Q: The target is a microsporidian actin-binding protein of the ADF family, with this sequence: MNLMIPGLDLIRSEIEEIKSGNLRYTIADLSTKEPISLSIVRSGGKVKDFDYKRKYTVEELQGIFKEFSAGVNEQDPCLVVYDFIHFDDDGIQKNTLCLISYIPEHLVPLKKVAYSTNALNLKELLDISVHIPIKKKSDLIFENIAEKCAASRMK

The starting binder is a nanobody: EVQLVESGGGVVQPGGSLRLSCAASGSTSGIEFMAWYRQAPGKQRELVALIEGDGTTSSADSVKGRFTISRVNAKDTVYLQMNSLRPEDTALYYCYMLLDRDDDDVAYWGQGTLVTVSS

Computed backbone of the complex, before any changes:
Amino acid sequence: MNLMIPGLDLIRSEIEEIKSGNLRYTIADLSTKEPISLSIVRSGGKVKDFDYKRKYTVEELQGIFKEFSAGVNEQDPCLVVYDFIHFDDDGIQKNTLCLISYIPEHLVPLKKVAYSTNALNLKELLDISVHIPIKKKSDLIFENIAEKCAASRMK
Amino acid sequence: EVQLVESGGGVVQPGGSLRLSCAASGSTSGIEFMAWYRQAPGKQRELVALIEGDGTTSSADSVKGRFTISRVNAKDTVYLQMNSLRPEDTALYYCYMLLDRDDDDVAYWGQGTLVTVSS
Repeated sequence: MNLMIPGLDLIRSEIEEIKSGNLRYTIADLSTKEPISLSIVRSGGKVKDFDYKRKYTVEELQGIFKEFSAGVNEQDPCLVVYDFIHFDDDGIQKNTLCLISYIPEHLVPLKKVAYSTNALNLKELLDISVHIPIKKKSDLIFENIAEKCAASRMK
Repeated sequence: EVQLVESGGGVVQPGGSLRLSCAASGSTSGIEFMAWYRQAPGKQRELVALIEGDGTTSSADSVKGRFTISRVNAKDTVYLQMNSLRPEDTALYYCYMLLDRDDDDVAYWGQGTLVTVSS
């Protein structure tokens, strides 16, 4: 377990913006050359007058996710913190804070391992309960993430 | 649940050799990779070598040609053969295992074994 990763405080600051409703997601890059460090690539999903009590349509949520996924370069790995809005079996709107790790299969093994290990380290350090590993950008779709978030809450 | 127990650490002189081993116990199906990490005082934990489920190995540039990772598949035991040891190899060495379980990753760390290279 790495106790110190340069750039962790930047991610924590973005998570506070996410928790306050100013952002829906932040996309981070991991430098895998020593020393390992984190940097913010992009944050977004801002919703004017965000309110947890506001009822969102699936179309709105899909639109935010489409904007997010358009910012993910298929060739480059990334780590994403996303406060994902979805609906439970009773149709009640829920938020799930999740860590999405995009680690494409074509990466050299040392880089894949650095990303996967540090995704799990980051999950623990940020106290995020839901981790969703993604290996192909074609799997980075709203319905897949919603299914994973819903499954995690049934536990 | 998986437990990883490292052994084989100790004190050696520069130029010496050590062989570390990591024994896994518990439910180990779905191994994506096993690896050795090390951490010297005041430094980040760094990846030293890895072995994938298909047996493909990779090692960090700092140890390439000197350290060799290997695995005995039947026993889920991983070894790190360390040759031509240098004082800068002094560190706590950790075994790491990543398992792919139902589209999620589960990782385990050992408690570490100390390697000291000094005259």

Where do they meet?

A: Mainly on the target's helical stretch from Pro109 to Leu120, which faces the binder's framework and CDR loops. Around it lie the target's N-terminus, the loop from Glu34 to Ile36, a strand carrying His131 and Pro133, and Lys135, Lys148 and Lys155. Numbering is sequential along each chain, rather than by an antibody scheme. Every structure and binding outcome here is computed, not measured. Each trial mutates the binder and is compared with the baseline, the best design so far.

Q: The first trial combines S59G and D105E. Ser59 in CDR2 grazes the target's Leu110, and Asp105 in CDR3 rests against its Leu120. True or false: this costs some binding.

A: False; predicted binding is about the same, and the baseline stays. Gly59 still grazes Leu110, while the longer Glu105 lies against the target's His131 and Pro133 instead of Leu120, perhaps trading one contact for a comparable one.

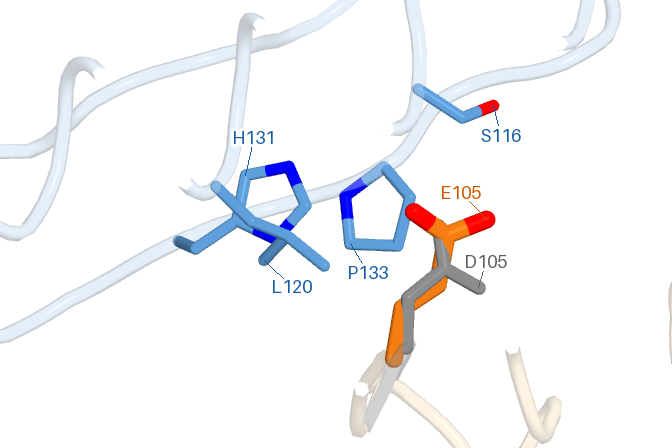
D105E near the target's Ser116, Leu120, His131 and Pro133, with the old side chain gray, the new one orange and target residues blue. Throughout, dashed lines are the polar contacts of just the one model drawn; the discussion ignores those that don't recur across predictions.

Q: Ser58 in CDR2 sits against the target's Leu110, and Asp104 in CDR3 hydrogen-bonds to its His131. What do S58L and D104G do to affinity?

A: They lower predicted affinity sharply. Leu58 still meets Leu110, but Gly104 only brushes Pro133 and Lys135, and the pose shifts. The binder's Glu32 switches from Lys135 to Lys112, its Tyr37 loses a hydrogen bond to Thr117, and its Leu47 leaves Val113. Extra bulk at 58 or the lost bond at 104 could be responsible.

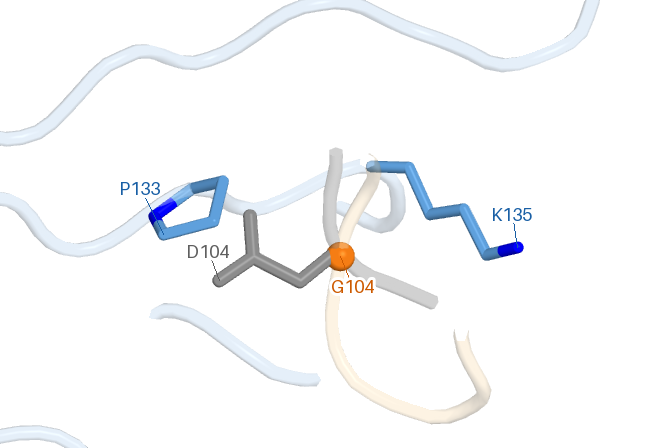
D104G near the target's Pro133 and Lys135, with the old binder laid onto the new pose.

Q: In CDR3, Leu98 lightly touches the target's Ser116 and Leu120, and Asp105 leans on Leu120. Is the L98A and D105G variant an upgrade or a downgrade?

A: A predicted downgrade. Ala98 has no lasting contact, and Gly105 merely skims Leu120 and His131. The binder also loses Glu32's salt bridge to Lys135 and Asp104's bond to His131. Trimming both side chains probably leaves CDR3 less well supported.

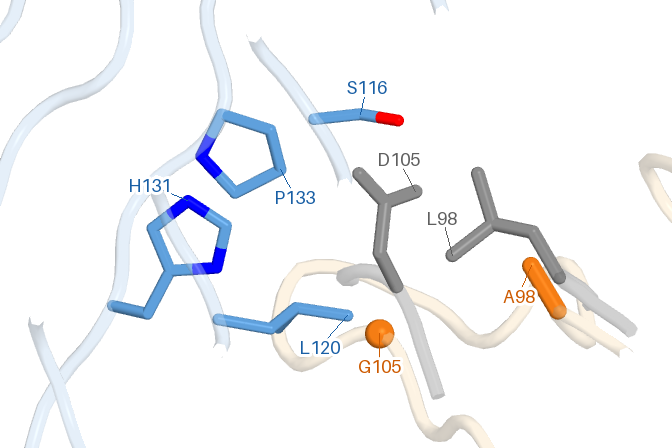
D105G and L98A near the target's Ser116, Leu120, His131 and Pro133.

Q: Glu32 in CDR1 forms a salt bridge with the target's Lys135, and Asp103 in CDR3 forms one with its Lys148. Does binding survive E32D and D103G intact?

A: Yes, and it is predicted to improve, so both mutations enter the baseline. Asp32 has no regular partner, and Gly103 just grazes Pro133. Nearby, the binder's Asp104 trades its His131 bond for a salt bridge with Lys155, and Asp105 settles against His131. Glycine may let the loop fit better, and exposed salt bridges are often worth little, but neither mutation can be credited alone.

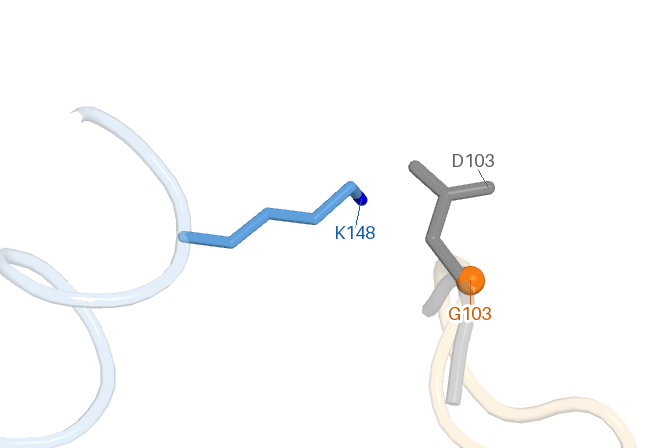
D103G near the target's Lys148.

Q: Tyr96, at the base of CDR3, lies against the target's Thr117. Is Y96K worth pursuing?

A: No, predicted binding is far worse, and the variant has no reliable placement on the target. A flexible, charged lysine is probably a poor substitute for a broad ring covering Thr117.

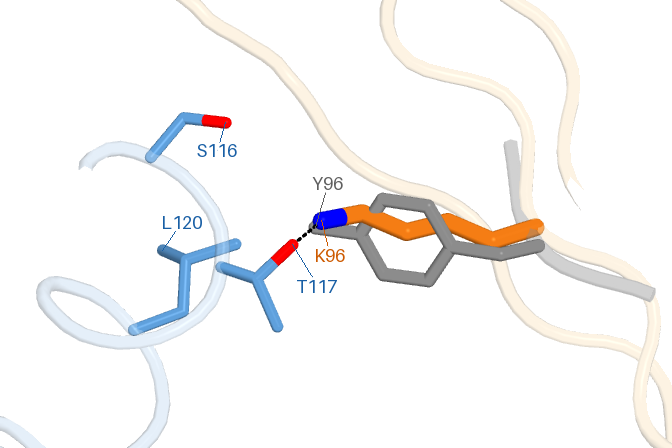
Y96K near the target's Ser116, Thr117 and Leu120.

Q: Phe33 in CDR1 presses on the target's Val113. If the baseline acquired F33L, which way would binding move?

A: Steeply downward, by prediction, with the binding position left uncertain. Leucine is still hydrophobic, so the ring's size and flat shape seem to matter here.

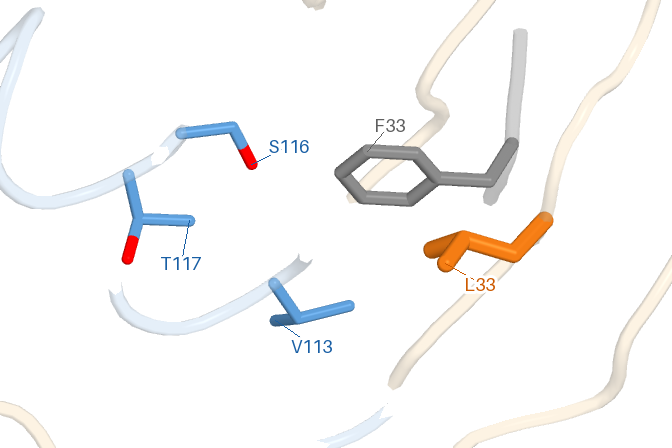
F33L near the target's Val113, Ser116 and Thr117.

Q: Asp105 now contacts the target's Leu120, His131 and Pro133. True or false: D105S would cost some binding.

A: True, predicted binding drops. Ser105 makes only glancing contact with Leu120 and Pro133. Serine is probably too small to span this patch, although the lost charge may also count.

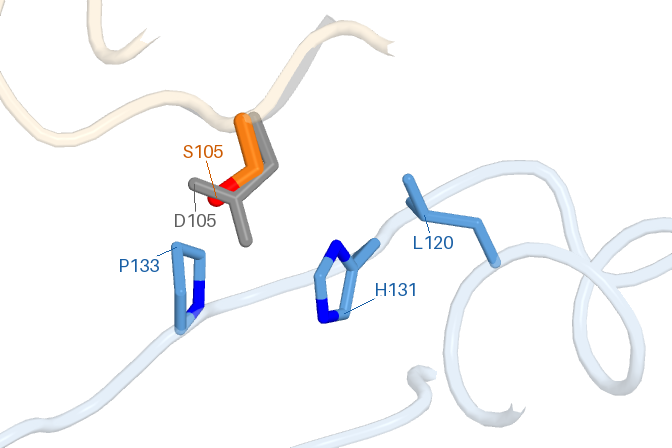
D105S near the target's Leu120, His131 and Pro133.

Q: Glu52 in CDR2 rests on the target's Pro109, and Asp100 in CDR3 brushes its Lys135. What do E52Y and D100E do to affinity?

A: They lower it in the prediction. Tyr52 keeps the Pro109 contact and Glu100 gains a salt bridge with Lys135, but the binder's Asp104 loses Lys155 and its Arg45 loses Met1. The new bridge apparently does not offset the other changes.

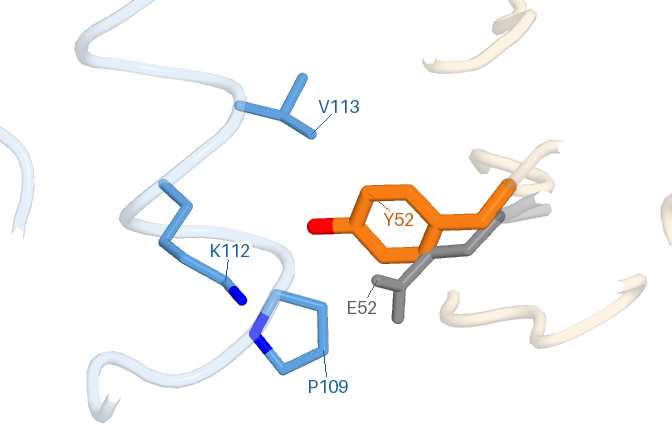
E52Y near the target's Pro109, Lys112 and Val113.

Q: Phe33 meets the target's Val113, and Leu50 in CDR2 covers its Pro109, Leu110 and Val113. Is F33L with L50F an upgrade or a downgrade?

A: A large predicted downgrade, with no dependable binding arrangement. Moving the ring to position 50 does not rescue F33L. Since that mutation is so damaging by itself, this says little about L50F alone.

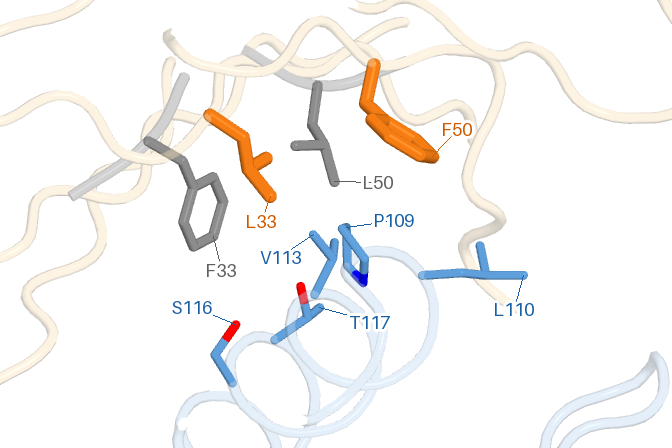
L50F and F33L near the target's Pro109, Leu110, Val113, Ser116 and Thr117.

Q: Glu52 touches the target's Pro109, and Asp104 pairs with its Lys155. Does binding survive E52V and D104E intact?

A: No, it is predicted to weaken. Neither new residue holds a contact, and the binder's Trp109 comes off Thr117. Valine may be too short to reach, while glutamate keeps the charge at 104 but perhaps misplaces it.

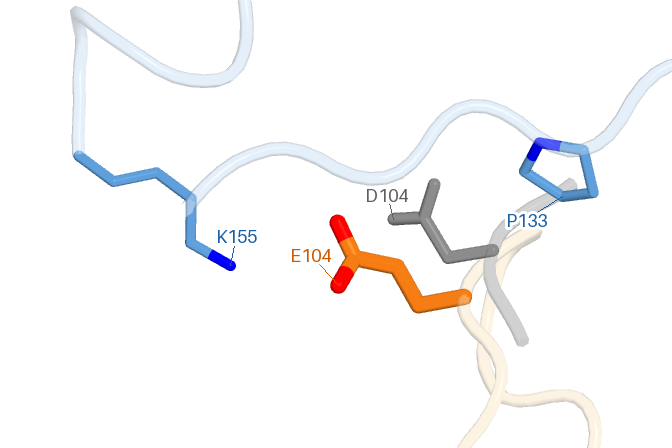
D104E near the target's Pro133 and Lys155.

Q: Tyr96 covers the target's Thr117, and Asp105 spans its Leu120, His131 and Pro133. Is Y96D with D105Y worth pursuing?

A: No, it is expected to bind far worse, and its placement is unreliable. As with lysine, a charge in place of the ring at 96 is a plausible cause, though tyrosine could also crowd position 105.

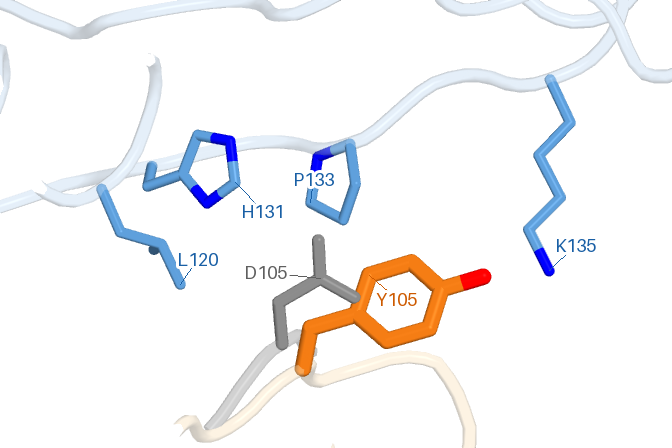
D105Y near the target's Leu120, His131, Pro133 and Lys135, with the variant laid onto the earlier design's pose.

Q: Ser59 grazes the target's Leu110, and Gly103 grazes its Pro133. With S59R and G103S, which way would binding move?

A: Downward, according to the prediction. Both new residues make only faint contacts, while the binder's Asp104 loses Lys155 and Asp105 leaves His131 and Pro133. Those losses next to position 103 suggest the loop prefers glycine, but Arg59 may contribute.

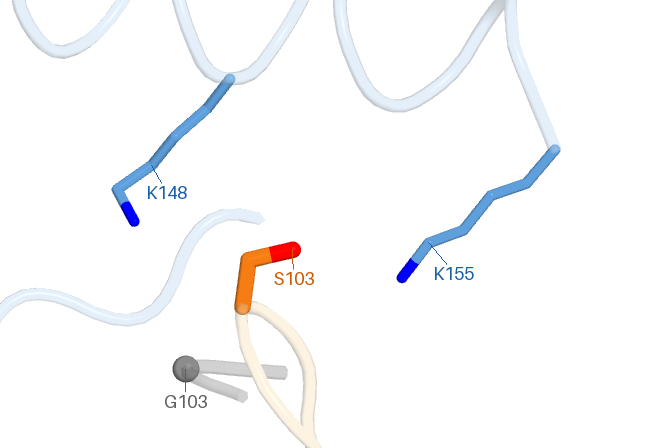
G103S near the target's Lys148 and Lys155.

Q: Take Gly103 again, beside the target's Pro133, and Asp104, paired with its Lys155. True or false: G103D and D104S would cost some binding.

A: True, in the modelled complex. Asp103 recovers its salt bridge to Lys148, but Ser104 finds no partner and Asp105 slips off His131. The Lys148 pairing seems not to repay the loss of the baseline's loop arrangement.

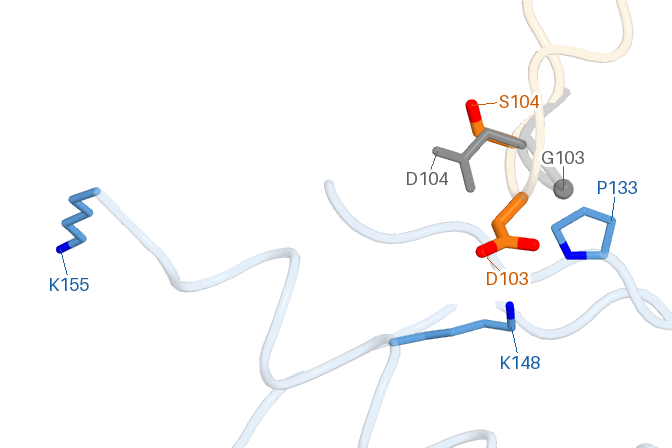
G103D and D104S near the target's Pro133, Lys148 and Lys155.

Q: Glu52 lies against the target's Pro109. What does E52F alone do to affinity?

A: It lowers computed affinity. Phe52 touches both Pro109 and Val113, yet the binder's Asp104 loses its bridge to Lys155. The local contacts do not explain the drop, though removing an acid near the target's Lys112 may matter.

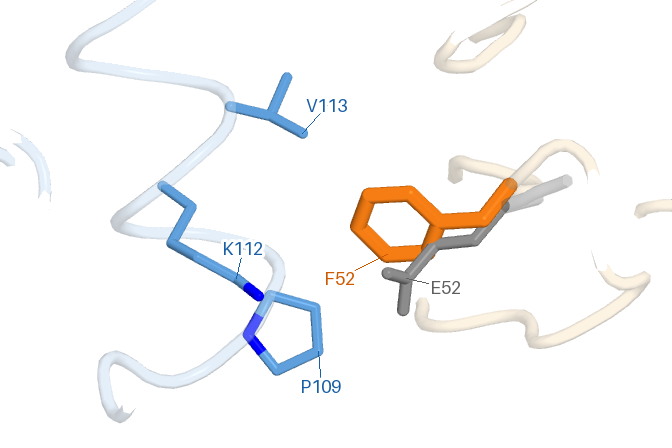
E52F near the target's Pro109, Lys112 and Val113.

Q: Ser58 sits against the target's Leu110. Is S58A an upgrade or a downgrade?

A: A predicted upgrade, and it joins the baseline. Ala58 keeps the Leu110 contact, the binder's Phe33 now reaches Ser116, and its Glu52 forms a salt bridge with Lys112. A methyl group probably suits leucine better than a hydroxyl does, without the bulk of the earlier Leu58.

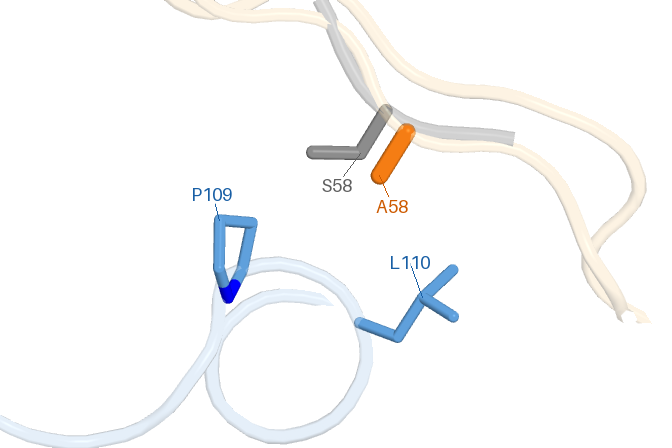
S58A near the target's Pro109 and Leu110.

Q: Glu52 now touches the target's Pro109 and pairs with its Lys112. Does binding survive E52W intact?

A: No, predicted binding weakens greatly. Trp52 contacts Pro109 and Val113, but the salt bridge is gone, the binder's Leu50 loses Pro109 and Leu110, and its Phe33 loses Ser116. The large ring probably disturbs its neighbors' fit.

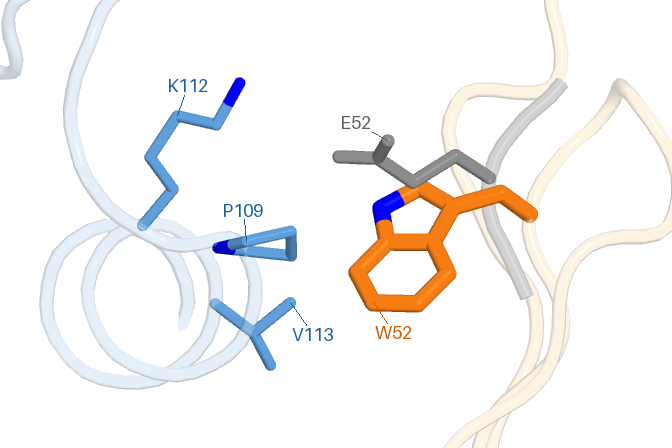
E52W near the target's Pro109, Lys112 and Val113.

Q: Leu50 covers the target's Pro109, Leu110 and Val113, and Tyr96 covers its Thr117. Is L50M with Y96N worth pursuing?

A: No, it is predicted to bind worse. Met50 misses Leu110, Asn96 only skims Thr117, and the binder's Glu52 leaves Pro109, although its Leu98 gains Ser116. Thinner coverage of the helix is the likely reason, and either mutation could be responsible.

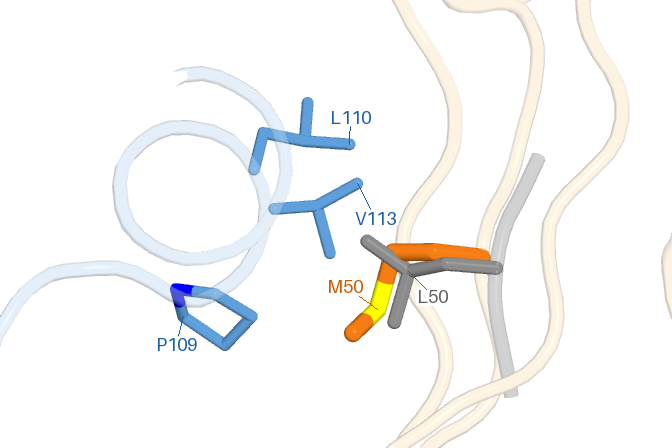
L50M near the target's Pro109, Leu110 and Val113.

Q: Which design is best overall?

A: The one carrying E32D, S58A and D103G. It is predicted to bind far better than the start, with a confidently modelled interface. Its sequence is: EVQLVESGGGVVQPGGSLRLSCAASGSTSGIDFMAWYRQAPGKQRELVALIEGDGTTASADSVKGRFTISRVNAKDTVYLQMNSLRPEDTALYYCYMLLDRDGDDVAYWGQGTLVTVSS

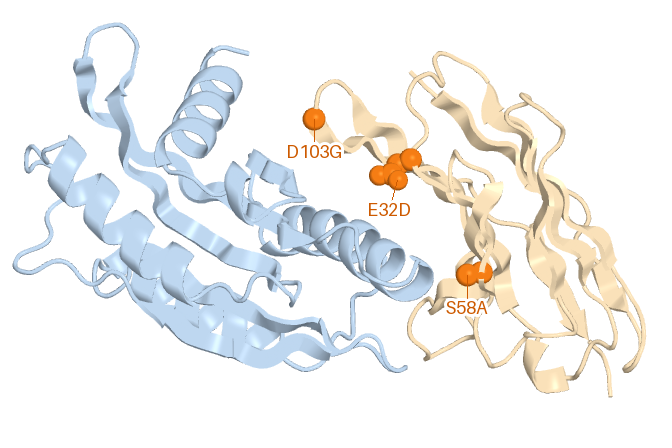
The final complex, with the target pale blue, the binder pale orange and side chains that differ from the start as orange spheres.

Q: What does this target want from a binder?

A: The predictions favor close cover of its helix. On the binder, that means aromatic Phe33 over Val113 and Ser116, and Tyr96 against Thr117. Leu47, Leu50 and a small, nonpolar Ala58 cover the hydrophobic patch around Leu110, with acidic Glu52 beside Lys112. The binder's Tyr37 and Trp109 also meet Thr117, and its Gln44 hydrogen-bonds to the target's backbone at Met4 and Ile36, though these positions, like Leu47, are untested.

In CDR3, the predictions favor Gly103, Asp104 and a medium-sized acid at 105 against Leu120, His131 and Pro133. They disfavor leucine at 33, a charge at 96, aromatic rings at 52 and very small residues at 105. An added salt bridge to a peripheral lysine does not guarantee better predicted binding when the surrounding fit suffers.